Side-chain changes in a nanobody designed against a minor tail protein

A phenylalanine sits in a loop of the target, a minor tail protein, followed by serine, arginine, glycine, proline and another serine. This loop and the neighboring strands form the site addressed by the nanobody.

Target sequence: MSTTVIRAIGELTPPPPEPVAVQIVEVHASRIELRAGDQTISVATLFSRGPSWVVDPSIPGVPPCPAFLVTNRSEAIDALTQVGHIYVAAKTGEIK

Starting nanobody: EVQLVESGGGLVQAGGSLRLSCVASGITISTHLMAWYRQPPGNERDWVATIYRTSTVYADSVKGRFTVSRDNAKNTLYLQMNSLEPEDTATYYCWDDNNRIWGQGTLVTVSS

Predicted structure:
């Protein structure tokens, strides 16, 4: 008798984790957030009468980094984007 | 009384240097977002430089010539101005963004 054995789905290795994703959310004219789902990861805030922005690059679970200044909104977005790359890399490595 | 007091302005020839001081009293500015602005005669107040902790940024027109710094022990903000040009003529104001207060200003006149 030849019997085709259908293996149970219970995989020998766990399925790959879901991709870590982040987004830049422009909350209002003076505040931009880097978010993972509903969690705010890092923030950029316009504090002066213009044009300076303060970027707080701290990421939960990573040693804190000092806040720093950039001169315009585009630079603030670029800075948060770079923080996002670091966050995604860290969470991808942590999950593995 | 809570105030910021600028000093160090004056008349200087083009190519010269000045250092402005902004002394804070009644508040501590060591961790504050502080900035220098300037108002040329008959014009709007323009941003010059910002300092927050050890981070500094400058308007393009002053990069490489002006340096902002802070002495926390003296509760004082500085603006070192080098290679001055007639276009730098203005009243210079310090600003504490945390408390939303201006200093009274100090006049800098750069002659050619």
């Amino acid at each position: 008798m030849s019997t085709t054995v259908i293996r149970a789905i219970g995989e020998l290795t766990p399925p790959p984790p879901e991709p870590v994703a982040v987004q830049i959310v422009e909350v209002h004219a003076s505040r931009i957030e880097l978010r993972a789902g509903d969690q705010t990861i890092s923030v950029a805030t316009l504090f002066s009468r213009g044009p300076s922005w303060v970027v707080d690059p701290s990421i939960p679970g990573v040693p804190p980094c000092p806040a720093f200044l950039v001169t315009n909104r585009s630079e603030a977005i670029d800075a948060l984007t770079q923080v996002g790359h670091i966050y995604v890399a860290a969470k991808t490595g942590e999950i593995k | 009384e809570v105030q910021l007091v600028e000093s160090g302005g004056g008349l200087v020839q083009a190519g010269g240097s000045l250092r402005l001081s902004c002394v804070a009293s009644g508040i501590t500015i060591s961790t504050h977002l502080m900035a220098w602005y300037r108002q040329p005669p008959g014009n709007e107040r323009d941003w010059v430089a910002t300092i927050y902790r050890t981070s500094t940024v400058y308007a393009d027109s002053v990069k490489g010539r002006f340096t902002v710094s802070r002495d926390n022990a003296k509760n004082t903000l500085y603006l070192q101005m080098n290679s001055l040009e007639p276009e730098d003529t203005a009243t210079y104001y310090c600003w504490d963004d945390n408390n939303r207060i201006w200093g009274q200003g100090t006049l800098v006149t750069v002659s050619s």

All structures and binding effects here are model predictions, and experiments might show otherwise. Numbering is sequential along each chain and follows no antibody scheme. Changes are always in the nanobody, and each candidate is compared with the parent sequence, the best design so far.

The first candidate is Y52G/R53L/Y58I, all in CDR2. Y52 lies against target V54, A67 and L69, while R53 and Y58 only graze target A67 and T71, respectively. Predicted affinity is lower. The nanobody docks differently, with G52 near target D56, L53 contacting target D56 and S58, and I58 making no lasting contact. Loss of the Y52 ring may be responsible, but it is not tested alone.

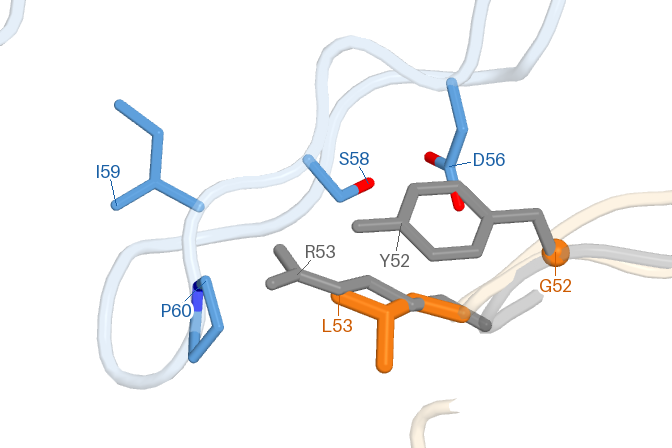
Y52G and R53L overlaid near target D56, S58, I59 and P60, with old side chains gray, new ones orange and target residues blue. These views use one predicted model apiece and draw its polar contacts as dashes; only those that persist from model to model count as bonds in the text.

R100K changes a CDR3 arginine that has no persistent target contact. Predicted affinity is essentially unchanged, and the parent sequence stays. The lysine keeps the positive charge and rests against target S48, a contact that seems to add little.

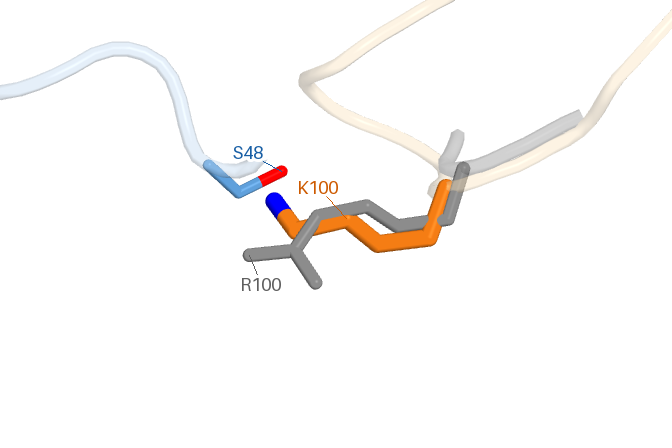
R100K beside target S48.

L33I/S55R/Y58P alters CDR1 and CDR2. L33 contacts target F47 and V54, S55 meets target F68 and L69 and hydrogen-bonds to the L69 backbone, and Y58 is peripheral. The calculation strongly disfavors this candidate and finds no reliable binding mode. Branching at 33, bulk at 55 or a proline-distorted backbone could each contribute.

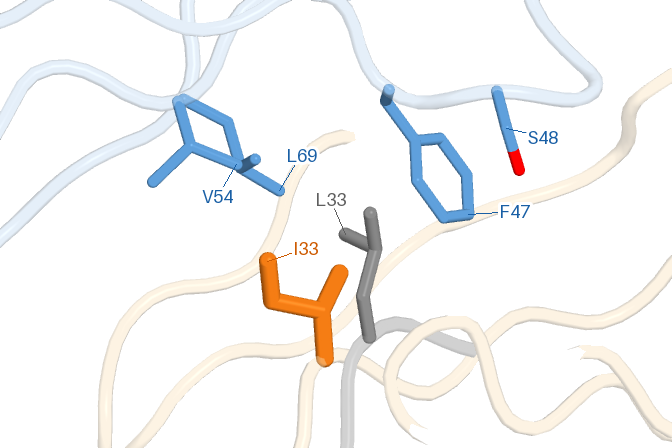
L33I with target F47, S48, V54 and L69.

V57R replaces a CDR2 valine nestled against target L69, V70 and T71. It is predicted to bind far worse, with no well-defined complex. A long, charged side chain probably fits poorly on this largely nonpolar patch.

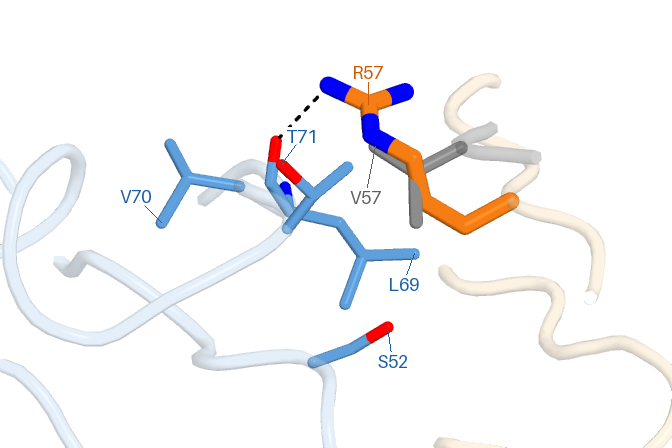
V57R with target S52, L69, V70 and T71.

T50S removes a methyl group from a CDR2 threonine that touches target S52 and L69 and hydrogen-bonds to S52. The calculation favors it, and it becomes the parent sequence. S50 keeps the hydrogen bond and now contacts target F47, while binder D97 gains packing against target S48. The smaller residue may let the target loop settle closer.

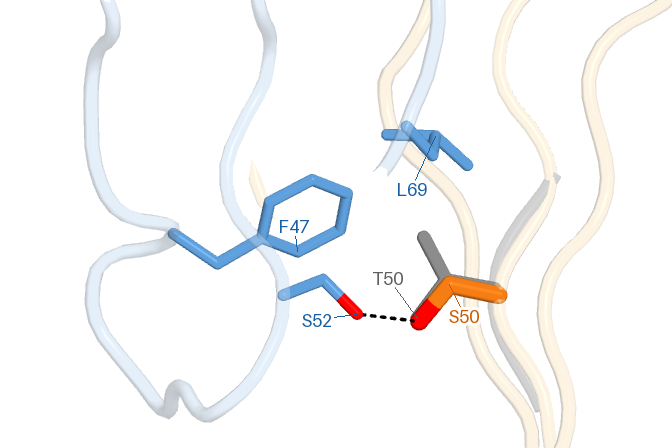
T50S with target F47, S52 and L69.

S50Y puts a phenol ring in place of this serine, next to target F47 and S52. Predicted affinity is much lower. The nanobody shifts, and the tyrosine meets target F47 and V54 and hydrogen-bonds to target D56 instead of S52. The original arrangement probably has no room for the ring.

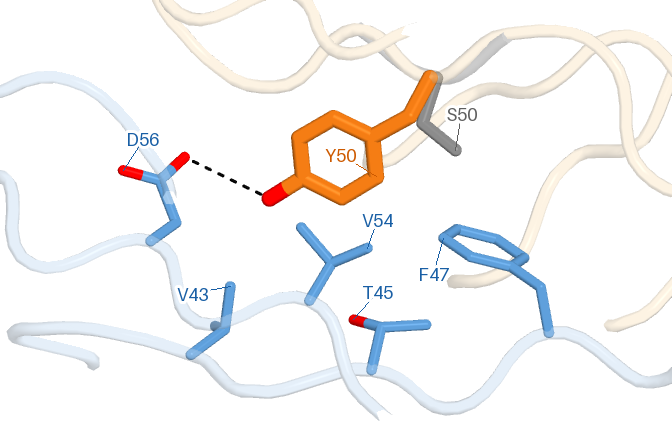
S50Y overlaid near target V43, T45, F47, V54 and D56.

I51L/V57F/R100L combines a change at the valine on target L69, V70 and T71 with changes at I51 and R100, which only brush target L69 and S48, respectively. The candidate is heavily disfavored by the calculation and cannot be placed with confidence. Crowding by F57 would agree with the V57R result, although the other changes may share the blame.

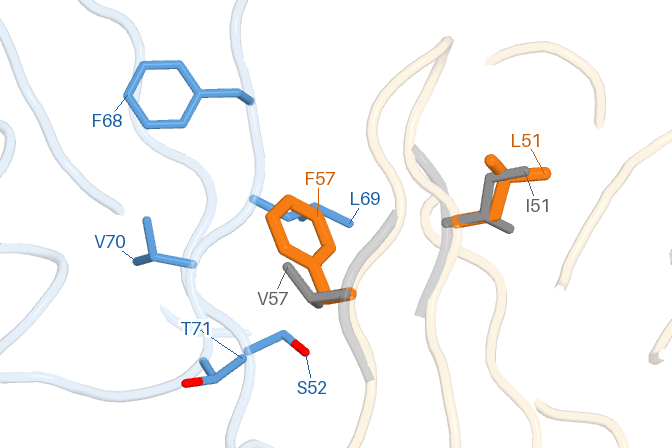
V57F and I51L overlaid near target S52, F68, L69, V70 and T71.

D97L changes a CDR3 aspartate that lies against target F47 and S48 and hydrogen-bonds to both the backbone and side chain of S48. Binding is predicted to be far worse, and no dependable complex emerges. Leucine is similarly branched but cannot accept hydrogen bonds, which likely explains the loss.

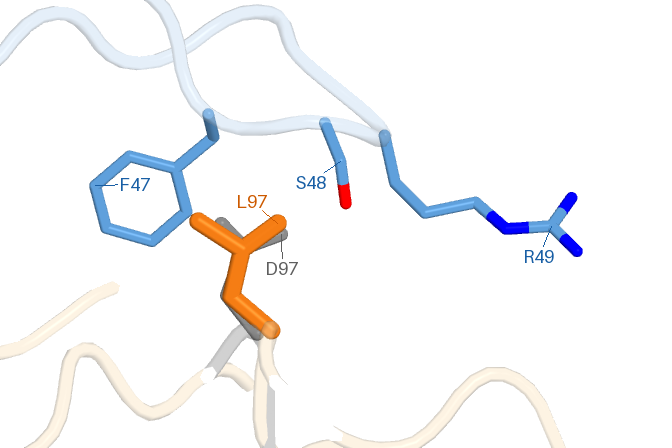
D97L overlaid near target F47, S48 and R49.

S50G removes the side chain that touches target F47 and bonds to target S52. Predicted affinity is far lower, and the docking is uncertain. Glycine lacks the hydroxyl and may also loosen the backbone.

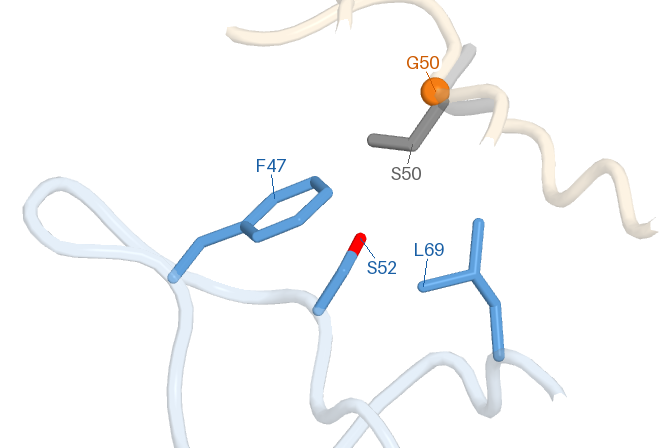
S50G with target F47, S52 and L69.

S50F presents a nonpolar ring where the serine meets target F47 and S52. The calculation strongly disfavors it and yields no credible arrangement. Phenylalanine probably combines the crowding of tyrosine with the absence of a hydrogen-bonding group.

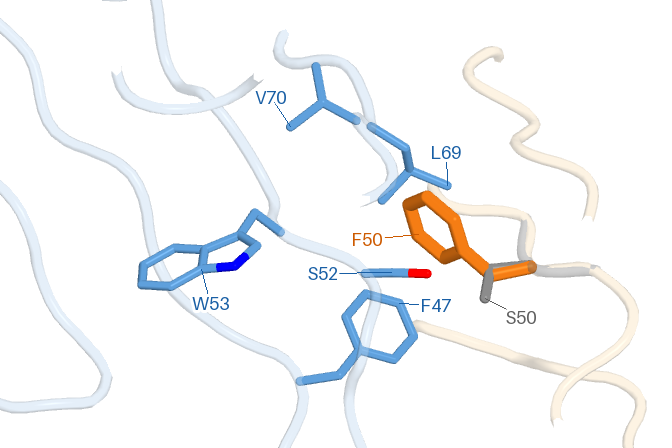
S50F overlaid near target F47, S52, W53, L69 and V70.

S50A removes only the hydroxyl that bonds to target S52. This candidate is predicted to bind much worse. Alanine still touches target F47, so the missing hydrogen bond is the likely cause, and small size alone appears insufficient.

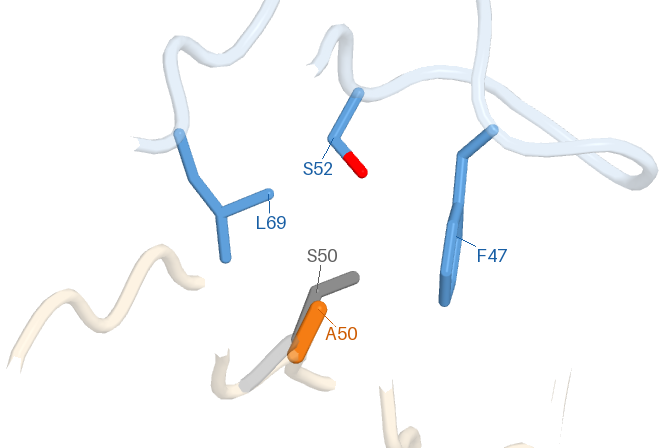
S50A with target F47, S52 and L69.

S50T/S55F/D97E changes residues that hydrogen-bond to target S52, L69 and S48, respectively. Predicted affinity is sharply lower, and the nanobody has no clear placement. Restoring threonine undoes an earlier gain, but the starting design tolerates it, so suspicion falls on the bulky F55, on E97 or on the combination.

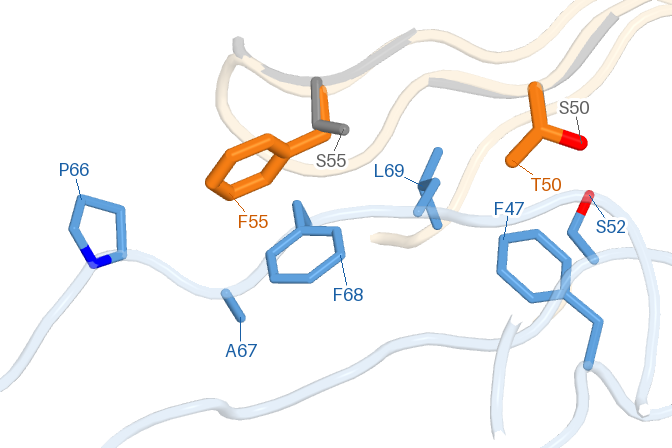
S55F and S50T overlaid near target F47, S52, P66, A67, F68 and L69.

L33Y/S55K/D97N replaces the leucine on target F47 and V54, the serine on target F68 and L69, and the aspartate on target F47 and S48. It is strongly disfavored by the calculation, and the binding geometry is unresolved. No single cause can be assigned, although every candidate with a large residue at 55 has fared similarly.

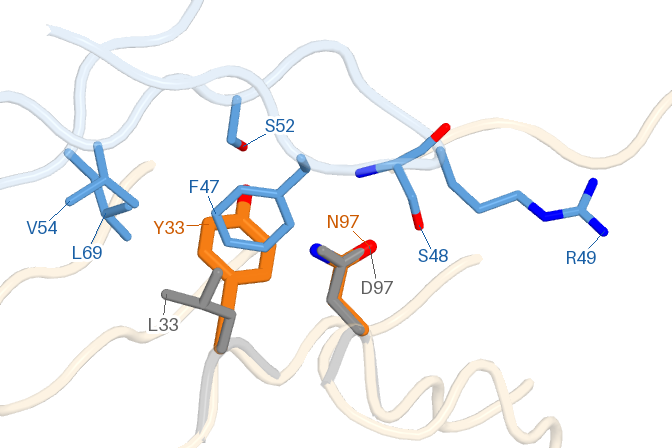
D97N and L33Y overlaid near target F47, S48, R49, S52, V54 and L69.

I51N puts a polar amide in place of a CDR2 isoleucine that only skims target L69. Predicted affinity is higher, and the change joins T50S in the parent sequence. N51 is just as marginal at the interface. Elsewhere, binder Y37 gains contact with target R49, while binder Y52 and S55 lose packing against target V54 and L69, respectively. These contacts do not readily explain the gain.

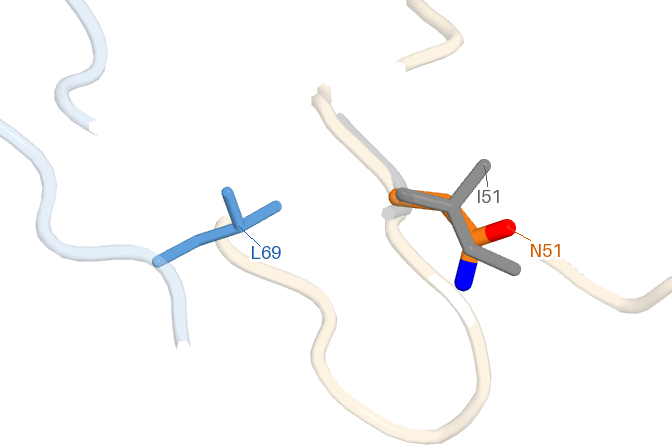
I51N beside target L69.

L33F/D97E/R100L changes the leucine on target F47 and V54, the aspartate that touches target F47 and bonds to S48, and an arginine that by now also bonds to target S48. The candidate is predicted to bind better, and all three changes are carried forward. F33 keeps the leucine's contacts and reaches target A67, E97 preserves the hydrogen bonds to target S48 while packing against it, and L100 scarcely meets the target. Binder W95 also gains contact with target F47. Fuller nonpolar packing is a plausible reason, although the changes are not separated. Glutamate is evidently acceptable at 97 here, which makes S55F the stronger suspect in S50T/S55F/D97E.

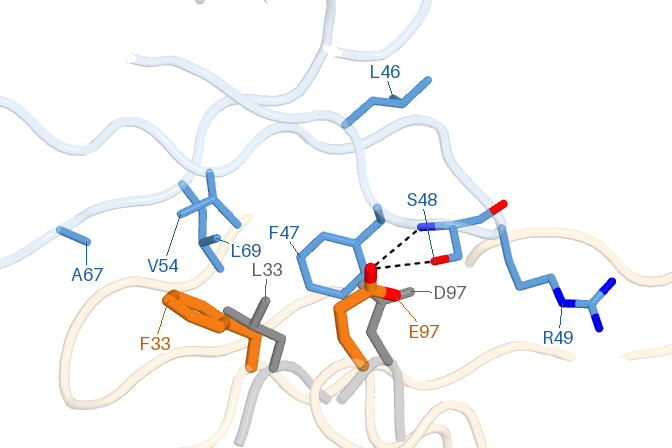
D97E and L33F with target L46, F47, S48, R49, V54, A67 and L69.

E97L replaces the glutamate that rests on target F47 and bonds to target S48. The calculation disfavors it by a wide margin. The nanobody adopts another orientation, with L97 against target C65. As with D97L, the loss of hydrogen-bond acceptors probably releases the target loop.

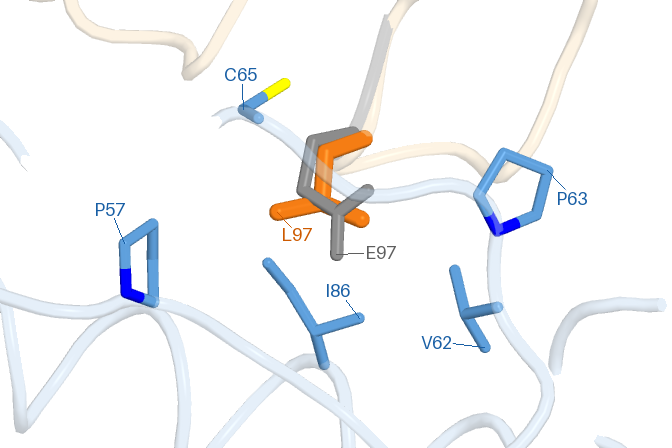
E97L overlaid near target P57, V62, P63, C65 and I86.

E97T offers a short, neutral polar residue to the glutamate's partners, target F47 and S48. Predicted affinity is much lower, with no trustworthy model of the complex. A hydroxyl apparently cannot stand in for a carboxylate that engages both backbone and side chain.

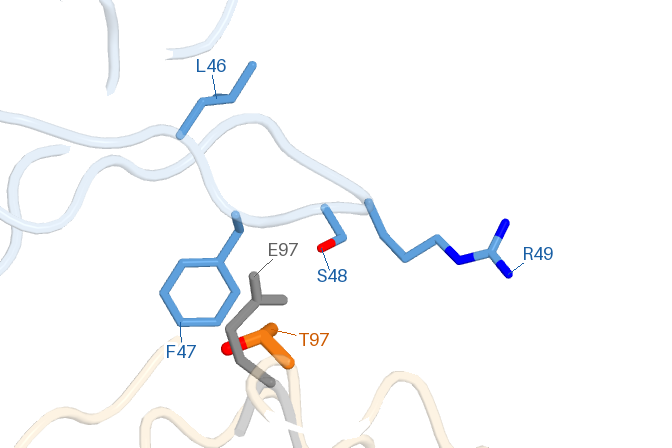
E97T overlaid near target L46, F47, S48 and R49.

F33I exchanges the ring lying on target F47, V54 and A67 for a branched aliphatic side chain. It is predicted to bind worse, and F33 is retained. Isoleucine still meets target F47 and V54 but misses A67. Binder A35 and W95 also lose contact with target F47, as does binder W47 with target S52. The ring therefore seems both to cover more surface and to help seat its neighbors.

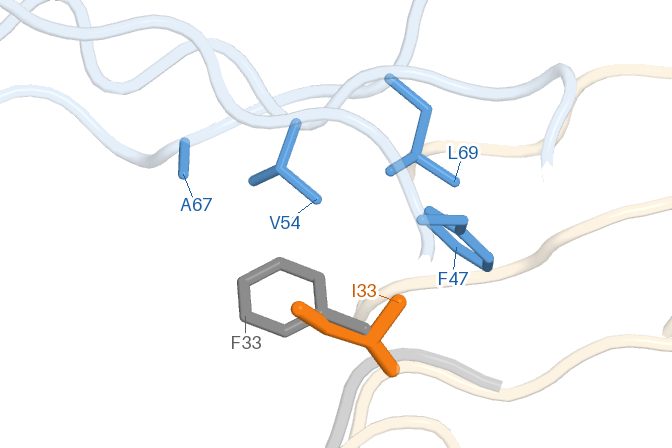
F33I with target F47, V54, A67 and L69.

The best design overall carries L33F/T50S/I51N/D97E/R100L. It is predicted to bind far better than the starting nanobody, and its interface is modelled with confidence.

Final nanobody: EVQLVESGGGLVQAGGSLRLSCVASGITISTHFMAWYRQPPGNERDWVASNYRTSTVYADSVKGRFTVSRDNAKNTLYLQMNSLEPEDTATYYCWDENNLIWGQGTLVTVSS

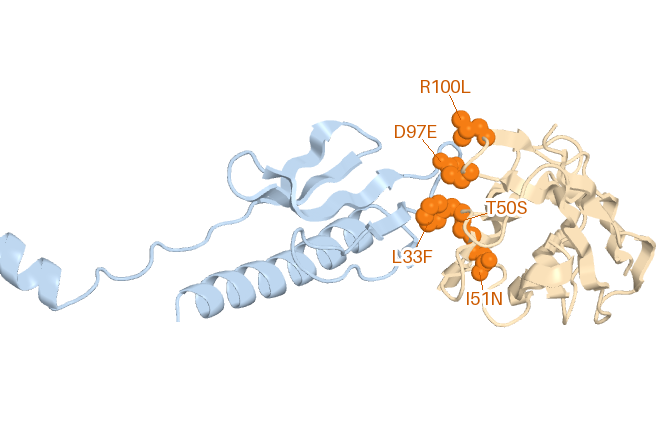
The final complex, with the target pale blue, the nanobody pale orange and side chains that differ from the start as orange spheres.

The predictions favor a binder that surrounds target F47 and hydrogen-bonds to the loop that follows it. Binder F33, A35, S50, W95 and E97 all contact that phenylalanine, and at position 33 phenylalanine is preferred to isoleucine. Position 50 calls for a small hydroxyl-bearing residue facing target S52, with serine ahead of threonine, and position 97 calls for a carboxylate facing target S48. Asparagine is favored over isoleucine at 51 for reasons that remain unclear. The binder's framework residues Y37, W47 and W102 also contact the loop, but are never varied.

Along target A67 to T71, the favored design keeps its own Y52, a small S55 bonded to the target backbone, and a compact, nonpolar V57. The predictions argue against rings or loss of the hydroxyl at binder position 50, leucine or threonine at 97, and arginine at 57. Glycine at 52, large residues at 55 and phenylalanine at 57 also look unfavorable, though that evidence comes only from combined changes.